Biochemist: The starting design is an 85-residue minibinder: MSAIERVLQIVRNNPVLTHDNGKEIIGLLKEAKRQFPDHDEIQELIEEAVFYMYGLISEYPPGSEEYREYREEFIRRVERMVVLQ

Its target is acyl carrier protein from a Clostridiales bacterium: MEFEKVKKIIGNIIDIDVNKITLESTFEDMRVDSLDLVEIVMAIEDAFNITIEPGEDMQTVEDLIRYIRESK

A model of the two together, with the target as the first chain:
């Protein structure tokens, strides 16, 4: 399941309670800085064997999951 | 060798940055961020460098004008950090 895998990846990189991450969670609300965001994106690319292009408007976890599903 | 100097070494030794190079650079920049928490200019340079690094790894093909420009911008910022540390 993409959502569960994405939550695990985020929890490995930043120090938050993954049980509180929802589809509506924003990277801003989770206090993800640009360095953490790039690390998260690169880990997602590895886990799903996809390429996420810079400039994608990804504000929420749902945006990221939608991109992953559309890139498969 | 400092974390910042190691970043510079990696980019200079790898004209085409790989995904693995990016992972190592991220770890080193996180270390530098912790070493200089109150240094506003180094903190800003780290943010800018990350922007250019992602372009090198994910956006632009090697050999493109954009790749060459992004590599120069990345190196310039890392070199500045070396001077400031």
């Amino acid at each position: 399941m993409e959502f569960e895998k994405v939550k695990k990846i985020i929890g490995n990189i930043i120090d938050i309670d993954v049980n509180k991450i929802t589809l509506e969670s924003t990277f801003e609300d989770m206090r993800v800085d640009s360095l953490d965001l790039v690390e998260i994106v690169m880990a997602i690319e590895d886990a799903f064997n996809i390429t996420i292009e810079p400039g994608e408007d990804m504000q929420t976890v749902e945006d990221l999951i939608r991109y992953i599903r559309e890139s498969k | 060798m400092s974390a910042i100097e190691r970043v510079l070494q990696i980019v200079r030794n790898n004209p085409v940055l790989t995904h693995d190079n990016g992972k190592e650079i991220i770890g080193l920049l996180k270390e530098a961020k912790r070493q200089f928490p109150d240094h506003d200019e180094i903190q800003e340079l780290i943010e800018e460098a990350v922007f250019y690094m992602y372009g090198l790894i994910s956006e632009y093909p090697p050999g493109s004008e954009e790749y060459r420009e992004y590599r120069e911008e990345f190196i310039r910022r890392v070199e500045r950090m070396v001077v400031l540390q």

How does the binder sit?

Structural biologist: Its second and third helices cover the target's hydrophobic Leu35, Val38 and Met42, while polar side chains meet the surrounding acidic residues. Every structure and outcome here is computed, and none is measured.

Biochemist: The first candidate is His19Val/Lys30Asn. What do those binder residues touch?

Structural biologist: His19 rests on the target's Met42 and hydrogen-bonds to Glu45 and Asp46. Lys30 lies against its Leu35 and forms a salt bridge with Glu39. Predicted binding is greatly reduced, with no reliable pose. Losing partners for the acids is a plausible cause.

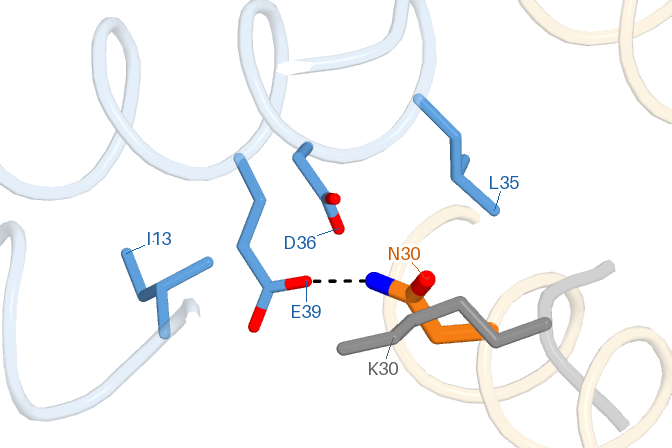
Lys30Asn near target Leu35 and Glu39, with the old side chain gray, the new one orange and target residues blue. Throughout, dashed lines are the polar contacts of just the one model drawn; some don't hold up in repeat predictions, and the text doesn't count them.

Biochemist: What about Glu59Leu?

Structural biologist: Glu59 touches target Pro54. Predicted binding is essentially unchanged, so the start remains our baseline, the design to beat. Leucine meets both Glu53 and Pro54, but gains and losses elsewhere may cancel out.

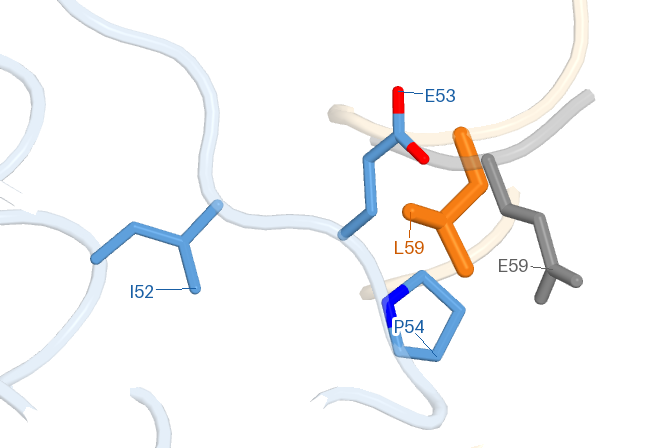
Glu59Leu beside target Glu53 and Pro54.

Biochemist: And Ile26Arg/Tyr54Gln?

Structural biologist: Ile26 covers target Leu35, Val38 and Glu39. Tyr54 contacts Val38, Val41 and Pro54, and hydrogen-bonds to Glu45 and the Ile52 backbone. The pair sharply reduces predicted binding and leaves the pose uncertain, perhaps because hydrophobic packing suffers on both helices at once.

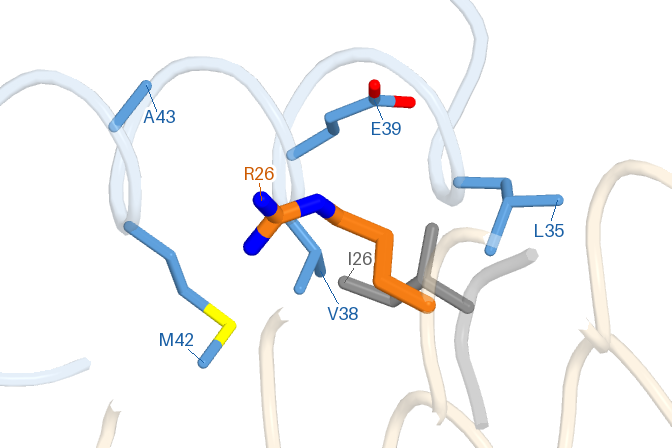
Ile26Arg near target Leu35, Val38 and Glu39.

Biochemist: How does Gly22Pro/Ile26Met fare?

Structural biologist: Gly22 only grazes target Met42, a helical turn from Ile26. Predicted binding is reduced, and no dependable pose emerges. Proline may distort the helix, though methionine could also contribute.

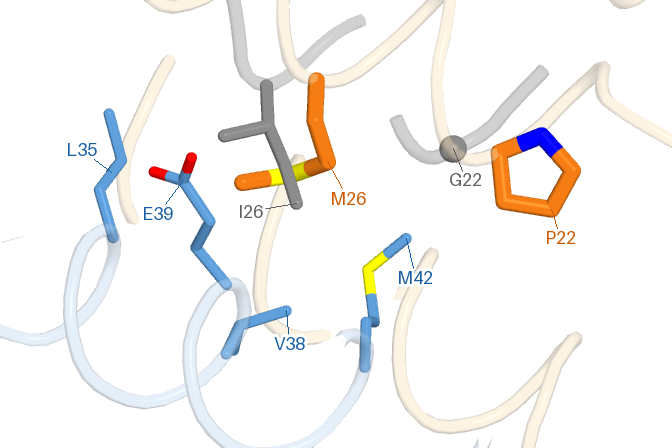
Gly22Pro/Ile26Met with target Leu35, Val38, Glu39 and Met42.

Biochemist: What happens with Ile26Leu/Glu47Leu?

Structural biologist: This alters Ile26 again, along with Glu47, which hydrogen-bonds to target Ser34. Predicted binding stays about level. Leu26 keeps the Val38 and Glu39 contacts, while Leu47 hardly reaches the target, suggesting that the hydrogen bond is dispensable.

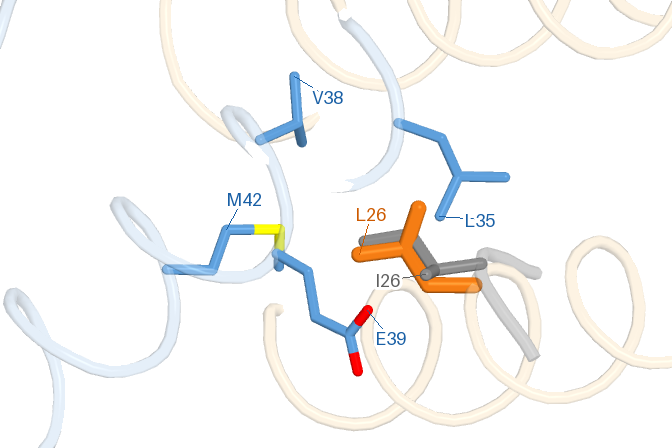
Ile26Leu near target Leu35, Val38 and Glu39.

Biochemist: And Leu29Ile/Ile57Arg?

Structural biologist: Leu29 leans on target Leu35, and Ile57 brushes Met42. Modelled binding is reduced, without a trustworthy pose. Either branching near the backbone at 29 or a charge beside Met42 could be responsible.

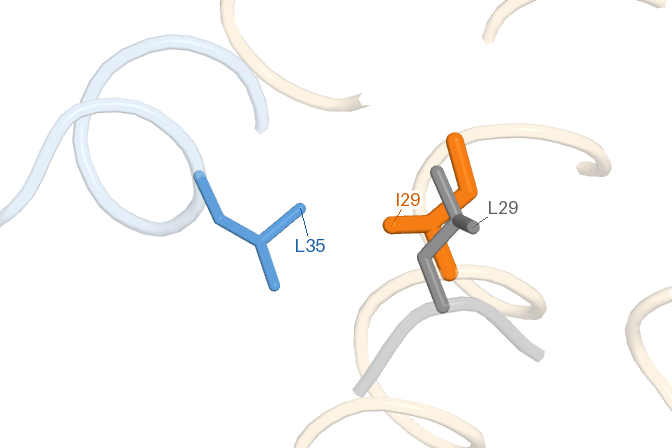
Leu29Ile beside target Leu35.

Biochemist: What about Lys23Phe/Ile57Val?

Structural biologist: Lys23 forms a salt bridge with target Asp46, and Ile57 has that marginal Met42 contact. Predicted binding is greatly improved, making this the baseline. Phe23 spreads over Glu39, Met42 and Ala43, Val57 settles against Met42, and binder Lys30 gains a salt bridge to Asp36. Burying Met42 probably outweighs the lost charge pair, though neither substitution can be credited alone.

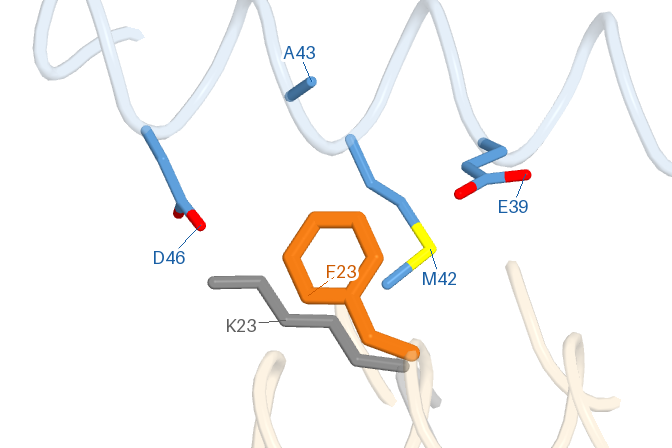
Lys23Phe with target Glu39, Met42, Ala43 and Asp46.

Biochemist: On that baseline, what does Lys30Tyr do?

Structural biologist: Lys30 now pairs with target Asp36 and Glu39 while touching Leu35. The substitution reduces predicted binding. Tyrosine keeps all these partners, but hydrogen bonds replace the salt bridges, so the positive charge seems to matter.

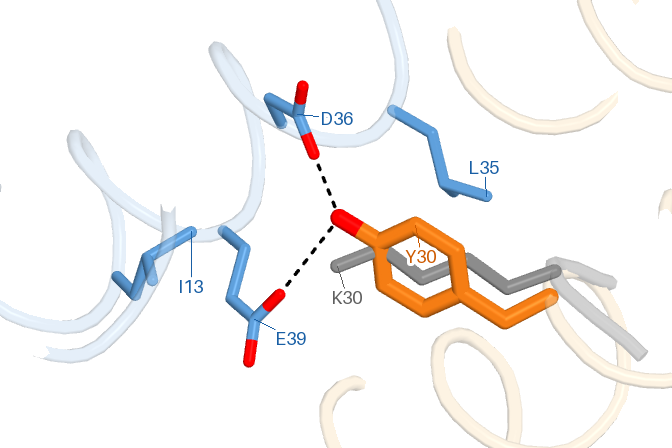
Lys30Tyr near target Leu35, Asp36 and Glu39.

Biochemist: And Ile26Phe/Leu29Trp?

Structural biologist: Ile26 sits on target Val38 and Glu39, and Leu29 on Leu35. Predicted binding is much reduced. Phe26 reaches additional residues and Trp29 still meets Leu35, but binder His19 loses its hydrogen bond to Glu45, and Lys30 comes off Leu35. The bulky rings may disturb their neighbours' fit.

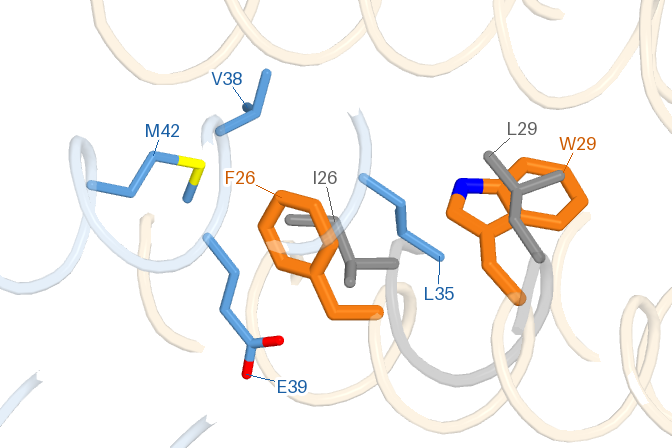
Ile26Phe/Leu29Trp with target Leu35, Val38, Glu39 and Met42.

Biochemist: How about Phe23Leu/Lys30Asp?

Structural biologist: Phe23 covers the target patch around Met42, and Lys30 bridges Asp36 and Glu39. There is a large reduction in predicted binding, with no convincing pose. Aspartate probably repels those acids, and leucine may cover less than the ring.

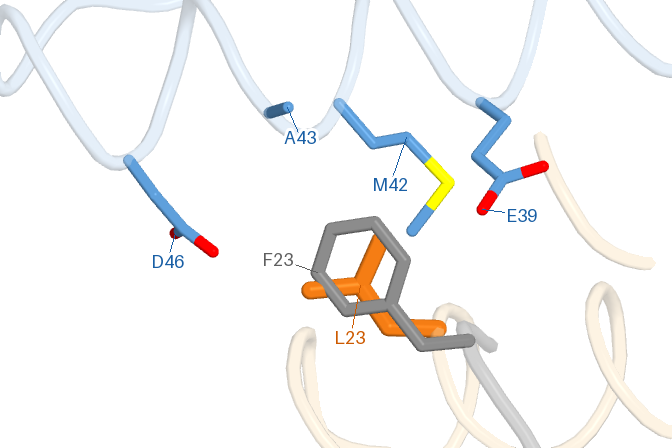
Phe23Leu near target Glu39, Met42 and Ala43.

Biochemist: What does the binder substitution Gln35Arg do?

Structural biologist: Gln35 has no lasting contact with the target. Predicted binding is effectively unchanged. Arginine finds no steady partner either, so added positive charge apparently needs suitable placement.

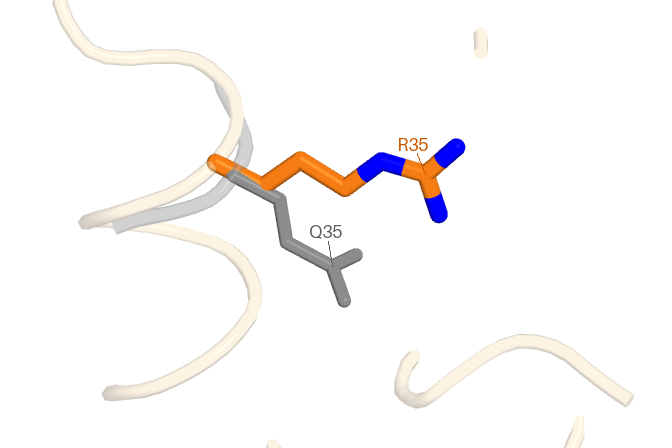
Gln35Arg on the binder, with no target residue near enough to draw.

Biochemist: And His19Ile/Ile26Phe?

Structural biologist: His19 lies against target Met42 and hydrogen-bonds to Glu45 and Asp46, while Ile26 meets Val38 and Glu39. Predicted binding is strongly reduced, and the binder cannot be placed with confidence. Isoleucine cannot make histidine's hydrogen bonds, but Phe26 may share the blame.

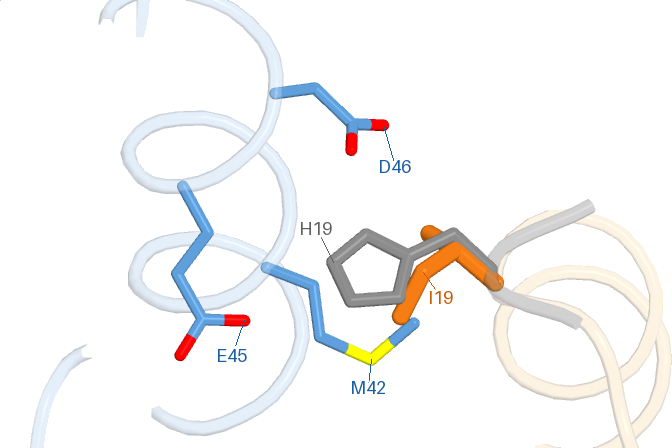
His19Ile laid onto the earlier design's pose, near target Met42, Glu45 and Asp46.

Biochemist: What happens with Ile26Val/Tyr54Arg?

Structural biologist: Besides Ile26, this replaces Tyr54, which spans target Val38, Val41, Met42 and Pro54 and hydrogen-bonds to Glu45 and the Ile52 backbone. Predicted binding is roughly unchanged. Val26 contacts Leu35 and Glu39, while Arg54 merely skims the surface. The contacts do not readily explain why this costs so little.

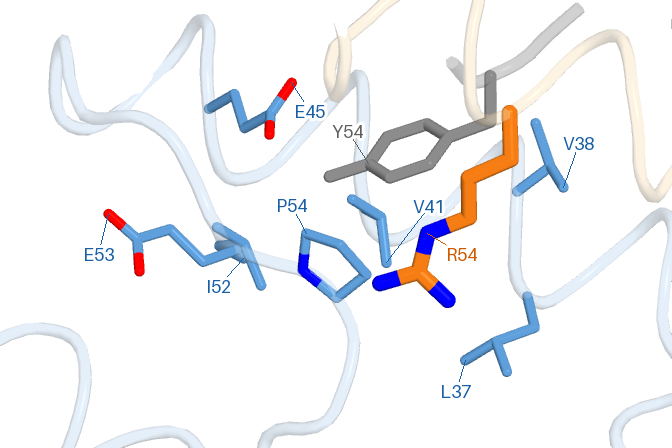
Tyr54Arg near target Val38, Val41, Glu45 and Pro54.

Biochemist: And Val50Leu?

Structural biologist: Val50 rests on target Leu35 and Val38. Predicted binding is improved, and this candidate becomes the baseline. Leucine keeps both contacts and extends to Ser34, probably filling the space more completely.

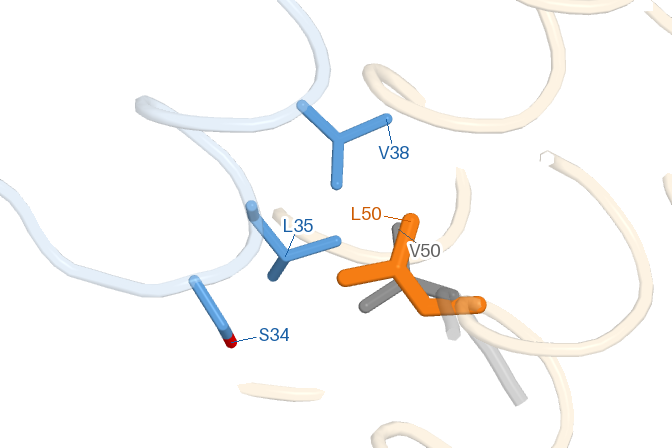
Val50Leu with target Ser34, Leu35 and Val38.

Biochemist: How does His19Pro/Lys30Gln fare?

Structural biologist: His19 engages target Glu45 and Asp46, and Lys30 engages Asp36 and Glu39. Replacing them greatly reduces predicted binding and leaves no reliable pose. The likely costs are lost hydrogen bonds and charge pairing, possibly with helix strain from proline.

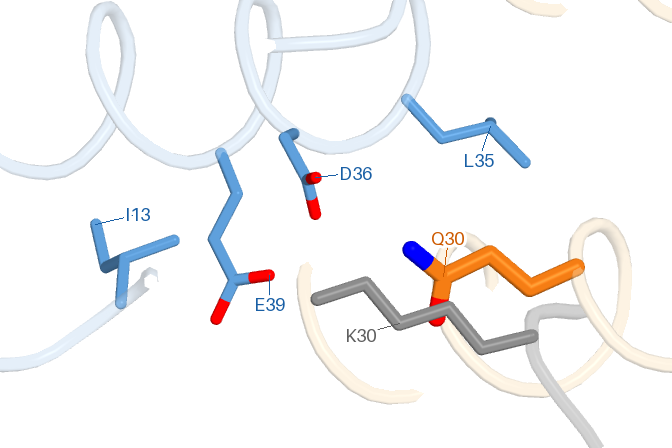
Lys30Gln near target Leu35, Asp36 and Glu39.

Biochemist: What about Met53Tyr?

Structural biologist: Binder Met53 makes only glancing contact with target Val38 and Met42. Predicted binding is sharply reduced. The new tyrosine lies on Met42, but neighbouring Tyr54 loses its Val38 and Met42 contacts and its hydrogen bond to Glu45, which suggests crowding.

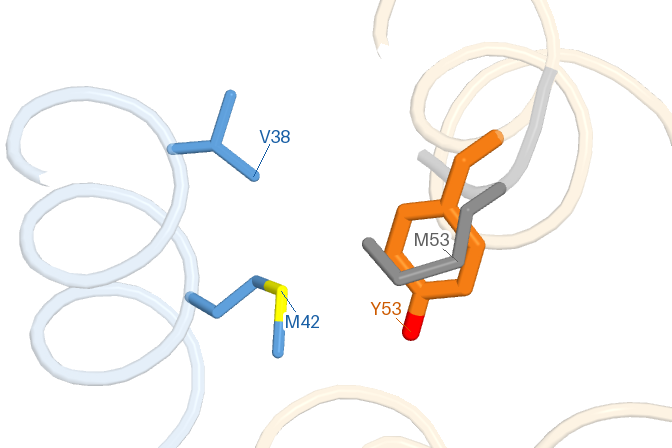
Met53Tyr beside target Val38 and Met42.

Biochemist: And Tyr54Phe/Glu59Lys?

Structural biologist: Tyr54 covers target Val38, Val41 and Met42, with hydrogen bonds to Glu45 and the Ile52 backbone. Glu59 touches target Pro54, close to the similarly charged Glu53. Predicted binding is improved, and both substitutions join the baseline. Phe54 retains hydrophobic packing without the hydrogen bonds, and Lys59 forms a salt bridge with Glu53. Turning repulsion into attraction plausibly helps, although the two effects are not separated.

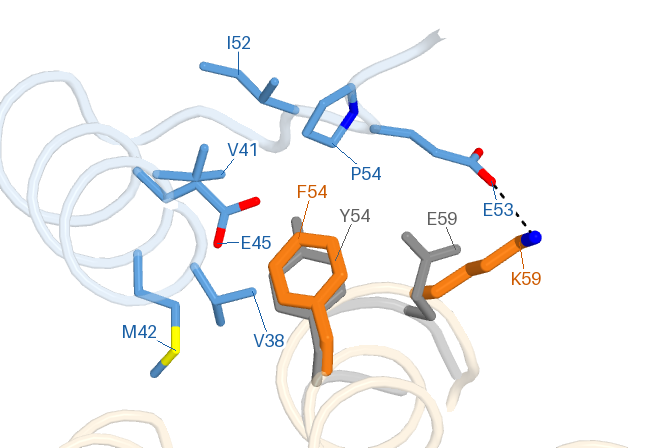
Tyr54Phe/Glu59Lys with target Val38, Val41, Met42, Glu53 and Pro54.

Biochemist: Which design ranks highest overall?

Structural biologist: The one carrying Lys23Phe/Val50Leu/Tyr54Phe/Ile57Val/Glu59Lys. Its modelled interface is confident, and predicted binding is greatly improved over the start. Its sequence is: MSAIERVLQIVRNNPVLTHDNGFEIIGLLKEAKRQFPDHDEIQELIEEALFYMFGLVSKYPPGSEEYREYREEFIRRVERMVVLQ

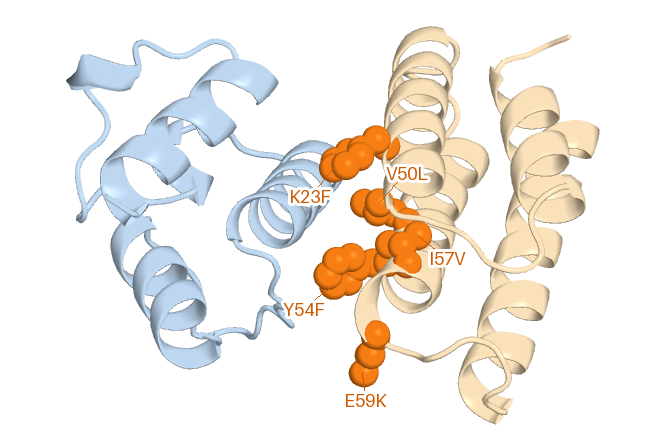
The final complex, with the target pale blue, the binder pale orange and side chains differing from the start as orange spheres.

Biochemist: So what does this target want from a binder?

Structural biologist: The predictions favor a hydrophobic centre with partners for the acids around it. Binder Phe23, Phe54 and Val57 surround target Met42, while Leu29 and Leu50 cover Leu35. Position 26 suits a branched aliphatic side chain: isoleucine, or leucine or valine in the combinations seen. At the rim, they favor hydrogen bonding from His19 to target Glu45 and Asp46, a positive charge at 30 for Asp36 and Glu39, and probably another at 59 for Glu53. The hydrogen bonds from binder positions 47 and 54 appear optional.

They argue against removing the charge at 30 or placing tyrosine at 53. On the less direct evidence of paired substitutions, they also disfavor replacing His19, putting proline in the second helix, and loading positions 26 and 29 with large rings.